A binder at this site has to satisfy a chemically mixed surface, where aromatic rings that could be buried lie among charged and polar groups that need partners if they lose their water. The target was the anaphase-promoting complex subunit 4-like WD40 domain-containing protein from Paramecium, and the binder was an 88-residue minibinder. Every structure and change in binding described here was computed, not measured.

Target sequence: MNQELQITCISLTNNFIVVCNTDQLLFFNRKTNEKLSYEQKQILVYTFAFDEETSKIAVDSEDNSILILQIVNQKIQRIFQSSPAHFNQIRGLVFYEQGKKLITCSHDEMIFIWDLETFQVLHQINQLKGKIQHLTLFHNQKFFTTISSEGYSLFYNLHNRKVFYCTNRINERAQEICGIKQNLMKNEKVLVLIDNKIKMISLNKQKILRVLQFDGEYQEAQFCLNDRALLLINYIDIKLFDHQTGIILKTIPLQNQVHCYSLDKENDILVYGNFYGSNYNKLDLRI

Starting binder: MRIENVRFAGRDFRFTFDNRRVILENNGQRILRRYARGLPAIIVFRDRDDGDLFFFAFVVDDDGDIDIYAEDNPTEFARLYRRLKRRY

Modelled complex:
């Protein structure tokens, strides 16, 4: 079948490149080059979670229920399907605690933390205004952050189960958080992209340390190269920017715009999908 | 079943929406896609005769209201789609 894949989500793990398209989840084993697929017949999979240690996969379904799958003996099998979990579209799914817990977020303004041993909701968070659009774990799965359509964000400590920082919307037309952690520094810094500004926030001090403003248009910003550089994705290229010296270390031109991406910060490898075309792209960011 | 006609770049694009599916038709070509309500979705149309590319983003909300956006410039489409993702 001459199928054009429209990659909607991509994730890079130690052993897999996981690609979501209009009809399927595709797993490319990085070591054996074996390909596995799972066809979702209900609706498009726009986001998913994969826990590599347990080989568990979480996806949303059309009725806003949660479907849990697992790879067992190189076959994908269904473990669990909830009743409808949210009142509106699920926008984020992440595993933590070695696949024993799941965080879900939705346009219904709710965030749930699930126990996957009992399949019950342990905790709910309803402090954000607006449709929740994104969910990112950071600092070795100790924290998560999220943002709403109205530009509100919160930062949550999974260990003590408390919100520890919450931004109010400021006079910005649109905000986007590129959930970024500084995995080699103990200061727990994150980057927040608001329009053409990047704010570096100290979670320990609960304040903005720096505001970086660059010429050009940015879609995304992430720490890379052992947190010495910022990976800046715009519409025509990808730049590696040394945020201490202000020097652009590398510019990689784009032939097609980035739709979705995943960054392996340990090896400085970026995988990304475009708005059209059937293949993902792989970039080595090392200089 | 709903039919939306979009005039863009001198062409008439026909979108037929039925039960979480959409068919885009132009110049004898058809593209079928599934979509989720309340989320922006993308159709990229490449004319098989001249290779021209057209980018469509659409949203079908919970009330069944349909918004369709068209671009033929990939950079402008990426800007448009980012704004839609922020909104939805």
């Amino acid at each position: 079948m001459n199928q054009e894949l429209q990659i909607t989500c991509i994730s890079l793990t130690n052993n897999f490149i996981v690609v979501c398209n209009t009809d399927q989840l595709l797993f490319f084993n990085r070591k054996t080059n074996e390909k596995l697929s799972y066809e979702q017949k209900q609706i498009l999979v726009y986001t998913f979670a994969f826990d590599e240690e347990t080989s568990k996969i979480a996806v949303d379904s059309e009725d806003n229920s949660i479907l849990i799958l697992q790879i067992v003996n190189q076959k994908i099998q269904r473990i669990f399907q909830s009743s409808p979990a949210h009142f509106n579209q699920i926008r984020g799914l992440v595993f933590y605690e070695q696949g024993k817990k799941l965080i879900t977020c939705s346009h219904d303004e709710m965030i749930f933390i699930w126990d996957l041993e009992t399949f019950q909701v342990l905790h709910q968070i309803n402090q954000l205004k607006g449709k929740i659009q994104h969910l990112t774990l950071f600092h070795n799965q100790k924290f998560f952050t999220t943002i709403s359509s109205e530009g509100y964000s919160l930062f949550y400590n999974l260990h003590n189960r408390k919100v520890f920082y919450c931004t109010n919307r400021i006079n910005e037309r649109a905000q986007e958080i590129c959930g970024i952690k500084q995995n080699l520094m103990k200061n727990e810094k994150v980057l927040v992209l608001i329009d053409n500004k990047i704010k570096m926030i100290s979670l320990n001090k609960q304040k903005i340390l720096r505001v970086l403003q660059f010429d050009g248009e940015y879609q995304e910003a992430q720490f890379c190269l052992n947190d010495r550089a910022l990976l800046l994705i715009n519409y025509i290229d990808i730049k590696l920017f040394d945020h201490q010296t202000g020097i652009i270390l590398k510019t990689i031109p784009l032939q097609n715009q980035v739709h979705c991406y995943s960054l392996d910060k340990e090896n400085d490898i970026l995988v990304y999908g475009n708005f059209y075309g059937s293949n993902y792209n792989k970039l080595d960011l090392r200089i | 079943m709903r039919i939306e006609n979009v005039r863009f770049a001198g062409r008439d694009f026909r979108f037929t929406f039925d039960n979480r599916r959409v068919i885009l038709e132009n110049n004898g070509q058809r593209i079928l896609r599934r979509y989720a309500r309340g989320l922006p979705a993308i159709i990229v149309f490449r004319d098989r005769d001249d290779g021209d590319l057209f980018f469509f983003a659409f949203v079908v909300d919970d009330d069944g209201d349909i918004d369709i956006y068209a671009e033929d410039n990939p950079t402008e489409f990426a800007r448009l789609y980012r704004r839609l993702k922020r909104r939805y």

## Design 1: R46W and L53M

The binder mutations R46W and L53M, on neighboring strands, left predicted affinity about the same. W46 lay against target Y276, which arginine had only grazed, and methionine kept leucine's contact with that ring. Binder F55 lost touch with it, suggesting an exchange of contacts with little net gain. The starting binder remained the best design so far.

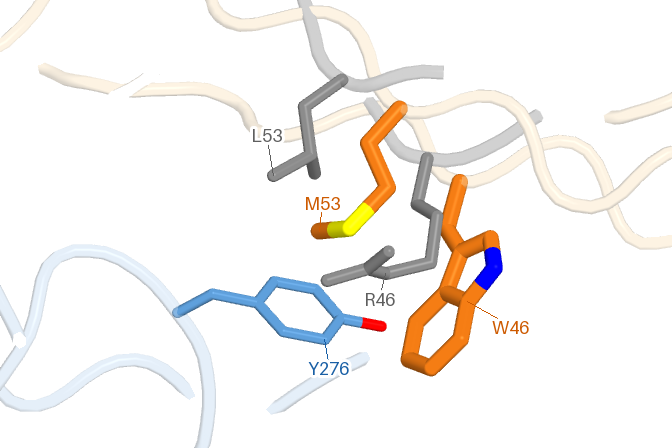
R46W and L53M beside target Y276, with old side chains in gray, new ones in orange and target residues in blue. Here and below, any dashes link polar atoms that lie close in one sampled model; the text follows the consensus of the predictions, so the two can differ.

## Design 2: R20E and A78N

With R20E in a loop and A78N in the helix, the modelled interaction got weaker. Alanine had nestled against target Y235, Q257 and F275; the larger, polar asparagine kept only Y235, adding a hydrogen bond to it. E20 hydrogen-bonded to target N64, and the binder shifted. Either mutation could have been responsible.

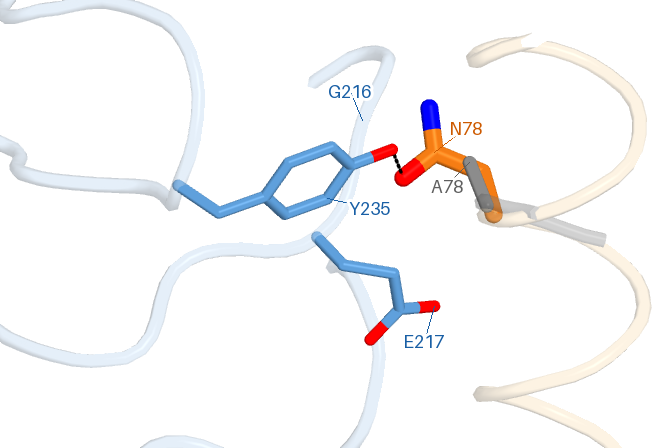
A78N near target G216, E217 and Y235, with the old binder laid onto the new pose.

## Design 3: R34M

R34M, on a binder strand, was predicted to diminish binding sharply. Arginine had formed a salt bridge with target D23, hydrogen-bonded to the backbone of T22 and K41, and rested against L44. Methionine offers length without charge or hydrogen-bond donors, which may explain why no reliable binding arrangement emerged.

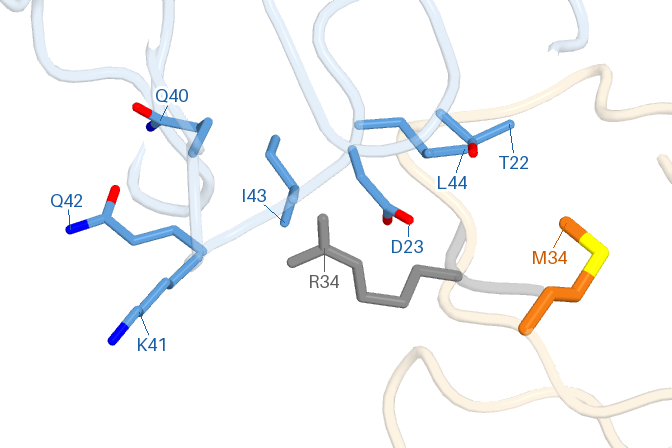
R34M laid onto the earlier design's pose, near target T22, D23 and Q40 to L44.

## Design 4: R34T and R86N

Pairing R34T with R86N lowered predicted affinity. The short threonine traded arginine's polar network for contact with target Q42. In the helix, position 86 lost its backbone hydrogen bond to target Q133 and merely brushed Q175, E176 and I177. Both losses may have mattered.

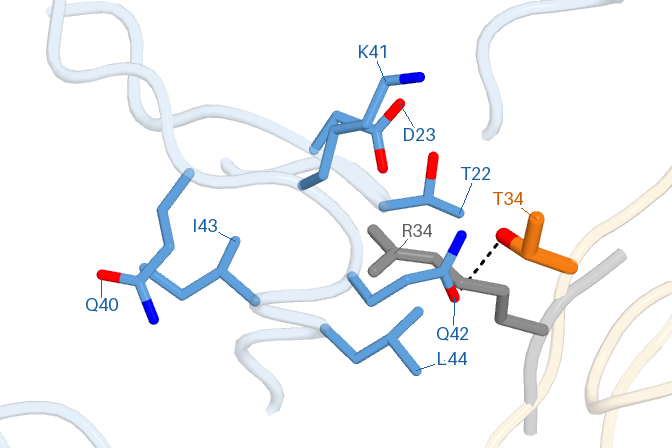
R34T near target T22, D23 and Q40 to L44.

## Design 5: I42V and A78L

I42V and A78L together ranked far worse. Binder I42, on a strand, had leaned on target H259 and F275, and A78 had also touched F275. The variant could not be placed with confidence. Valine may have left a gap, or leucine may have crowded a tight spot.

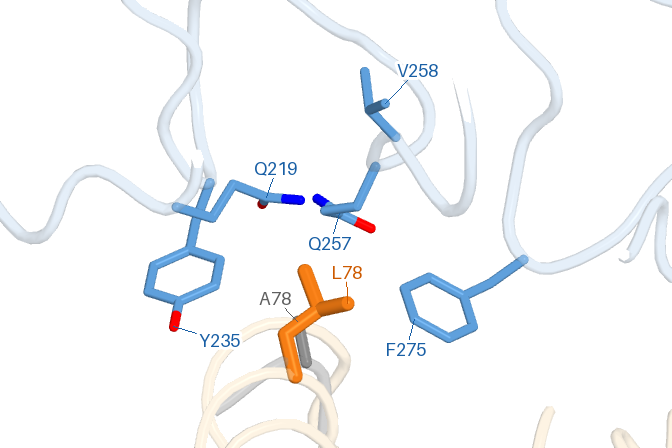
A78L among target Q219, Y235, Q257, V258 and F275.

## Design 6: R34S

R34S alone weakened the modelled interaction. Serine only skimmed target T22, D23 and L44, apparently too short to replace arginine's bonds. The contacts did not explain why it cost less than methionine.

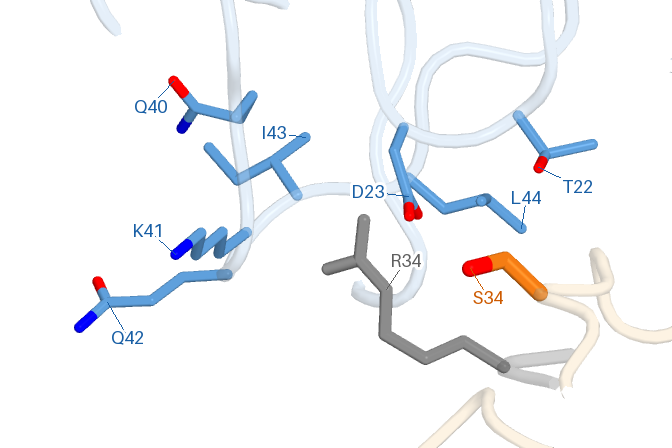
R34S near target T22, D23 and Q40 to L44.

## Design 7: R34K and R82K

Predicted affinity was much lower with R34K and R82K, and no dependable pose was found. Binder R82, in the helix, had touched target Q219 and hydrogen-bonded to the Y218 backbone. Lysine keeps the charge but lacks arginine's flat, branched array of donors, so charge alone seemed insufficient at one or both positions.

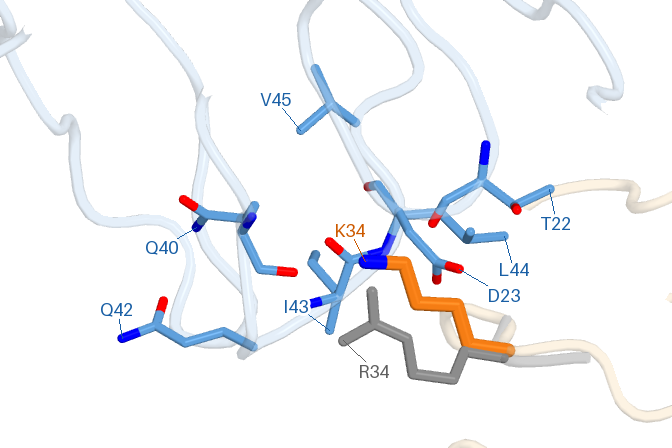
R34K laid onto the earlier design's pose, near target T22, D23, Q40 and Q42 to V45.

## Design 8: R34W and R87E

The combination of R34W and R87E ranked worse. Tryptophan spread across target T8, T22, L44, Y46 and H259 but made none of arginine's polar bonds, while helix position 87 stayed peripheral. The binder moved, parting its I42 from target F275. Broader contact apparently failed to compensate, though the charge reversal at 87 may also have contributed.

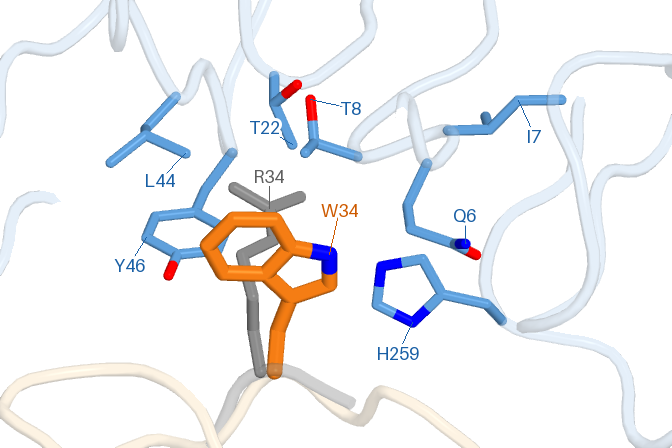
R34W near target Q6 to T8, T22, L44, Y46 and H259, with the old binder laid onto the new pose.

## Design 9: I42Y and R79N

I42Y with R79N made little difference to predicted binding. Tyrosine kept isoleucine's contacts with target H259 and F275 and added Q6, to which its backbone hydrogen-bonded. In the helix, N79 still touched target Y235 but lacked arginine's salt bridge to E217. A gain and a loss may have cancelled.

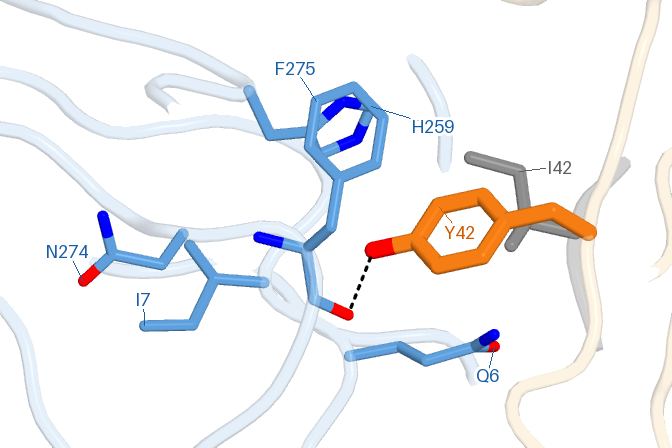
I42Y among target Q6, I7, H259, N274 and F275.

## Design 10: R82L

After R82L, the modelled interaction was essentially unchanged. Leucine stayed against target Q219 without the hydrogen bond to the Y218 backbone, and binder R83 picked up a salt bridge to target E217. Arginine thus appeared dispensable at 82, pointing toward R34K as the likelier problem in design 7.

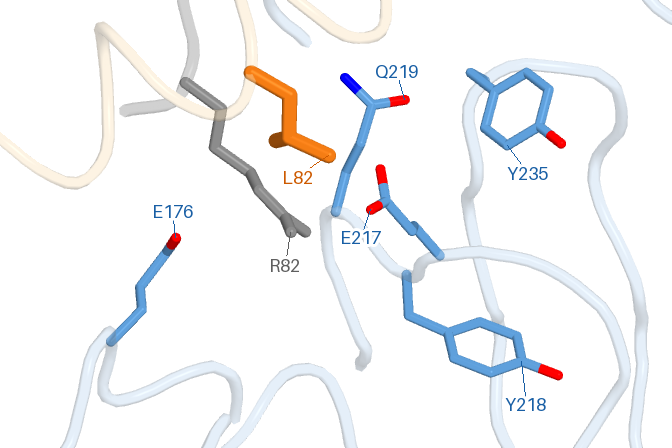
R82L near target E176, E217, Y218, Q219 and Y235.

## Design 11: I42Y

On its own, I42Y was predicted to boost binding. The ring preserved contact with target H259 and F275, reached Q6, and the residue hydrogen-bonded to the I7 backbone. Tyrosine's broad face and polar tip plausibly suited this mixed patch, and the result implied that R79N had masked the benefit in design 9. This became the best design so far, and Y42 was carried forward.

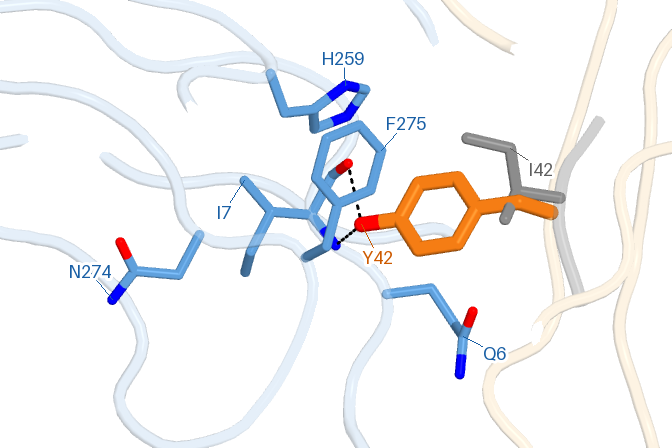
I42Y with target Q6, I7, H259, N274 and F275.

## Design 12: F55L

Adding F55L left the ranking about level with the best design so far. The smaller leucine lost this strand position's contact with target Y276, suggesting that the contact contributed little. F55 was retained.

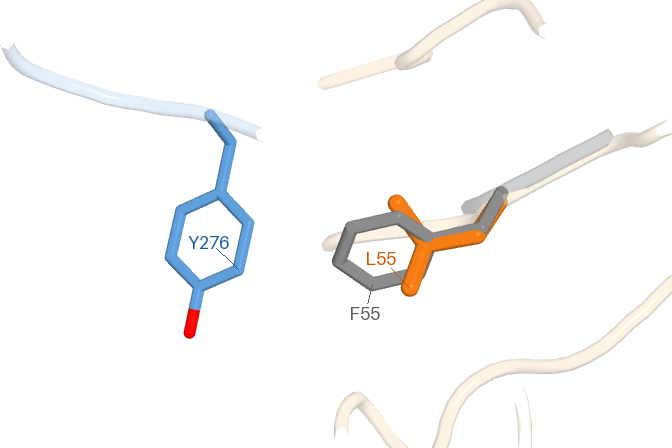
F55L beside target Y276.

## Design 13: F13Y and R82Y

F13Y and R82Y made predicted affinity much higher. Strand residue Y13 met target M1, where phenylalanine had lacked a steady partner. R82 had touched target Q219 and bonded to its backbone; Y82 lay against Q219, N234, Y235 and F275 and hydrogen-bonded to the V258 backbone. It plausibly filled space that leucine had not, though neither mutation was tested alone.

The pose also shifted: binder R21 gained a salt bridge to target E62, while R34 left D23 for D60. Both mutations were carried forward in the new best design so far.

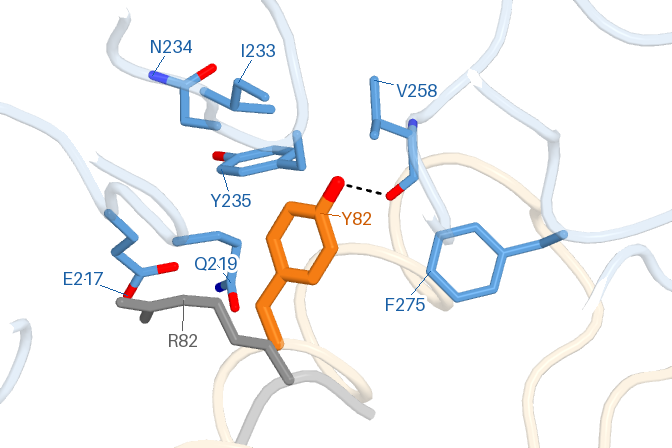
R82Y among target E217, Q219, I233, N234, Y235, V258 and F275.

## Design 14: F55Y and R83H

Introducing F55Y and R83H diminished predicted binding. Y55 lost contact with target Y276, and the shorter, mostly neutral H83 lost the helix's salt bridge from that position to target E217. Binder Y13 also left target M1. Since losing the Y276 contact had been tolerated in design 12, R83H was the likelier cause, although the tyrosine hydroxyl could have interfered.

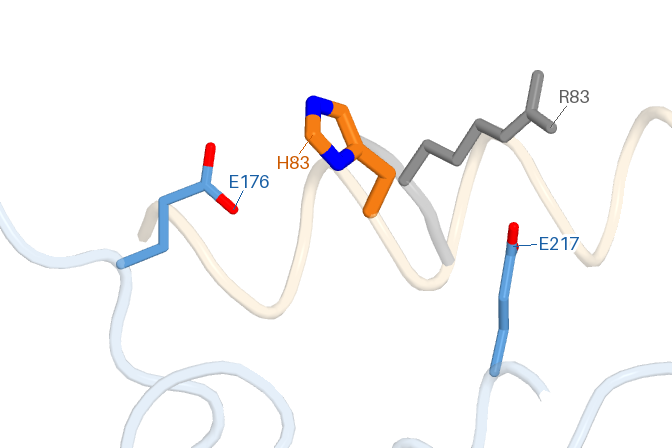
R83H near target E176 and E217.

## What this target wants

Design 13 was the best overall, ranking far better than the start with a confidently predicted interface. It carried F13Y, I42Y and R82Y.

Final binder: MRIENVRFAGRDYRFTFDNRRVILENNGQRILRRYARGLPAYIVFRDRDDGDLFFFAFVVDDDGDIDIYAEDNPTEFARLYYRLKRRY

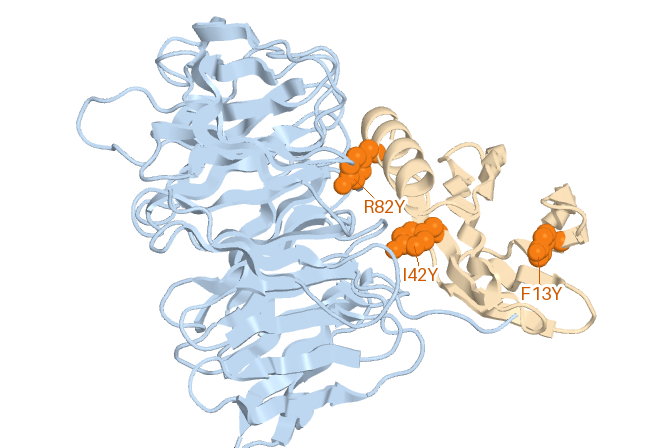
The final complex, with the target pale blue, the binder pale orange and side chains that differ from the start as orange spheres.

The predictions favored arginine at binder position 34, long enough to lie along target L44 while reaching an aspartate and backbone groups. They favored tyrosine at 42, combining ring contact against target H259 and F275 with hydrogen bonding. Tyrosines at 82, beside target Y235 and F275, and at 13, beside target M1, were favored as a pair.

With less certainty, they supported a small side chain at binder position 78 and arginines at 79 and 83 facing target E217. Binder positions 46, 53 and 55, around target Y276, tolerated some changes without a predicted gain. The modelled results argued against replacing R34, even with lysine, enlarging A78, or giving up the salt bridges to target E217.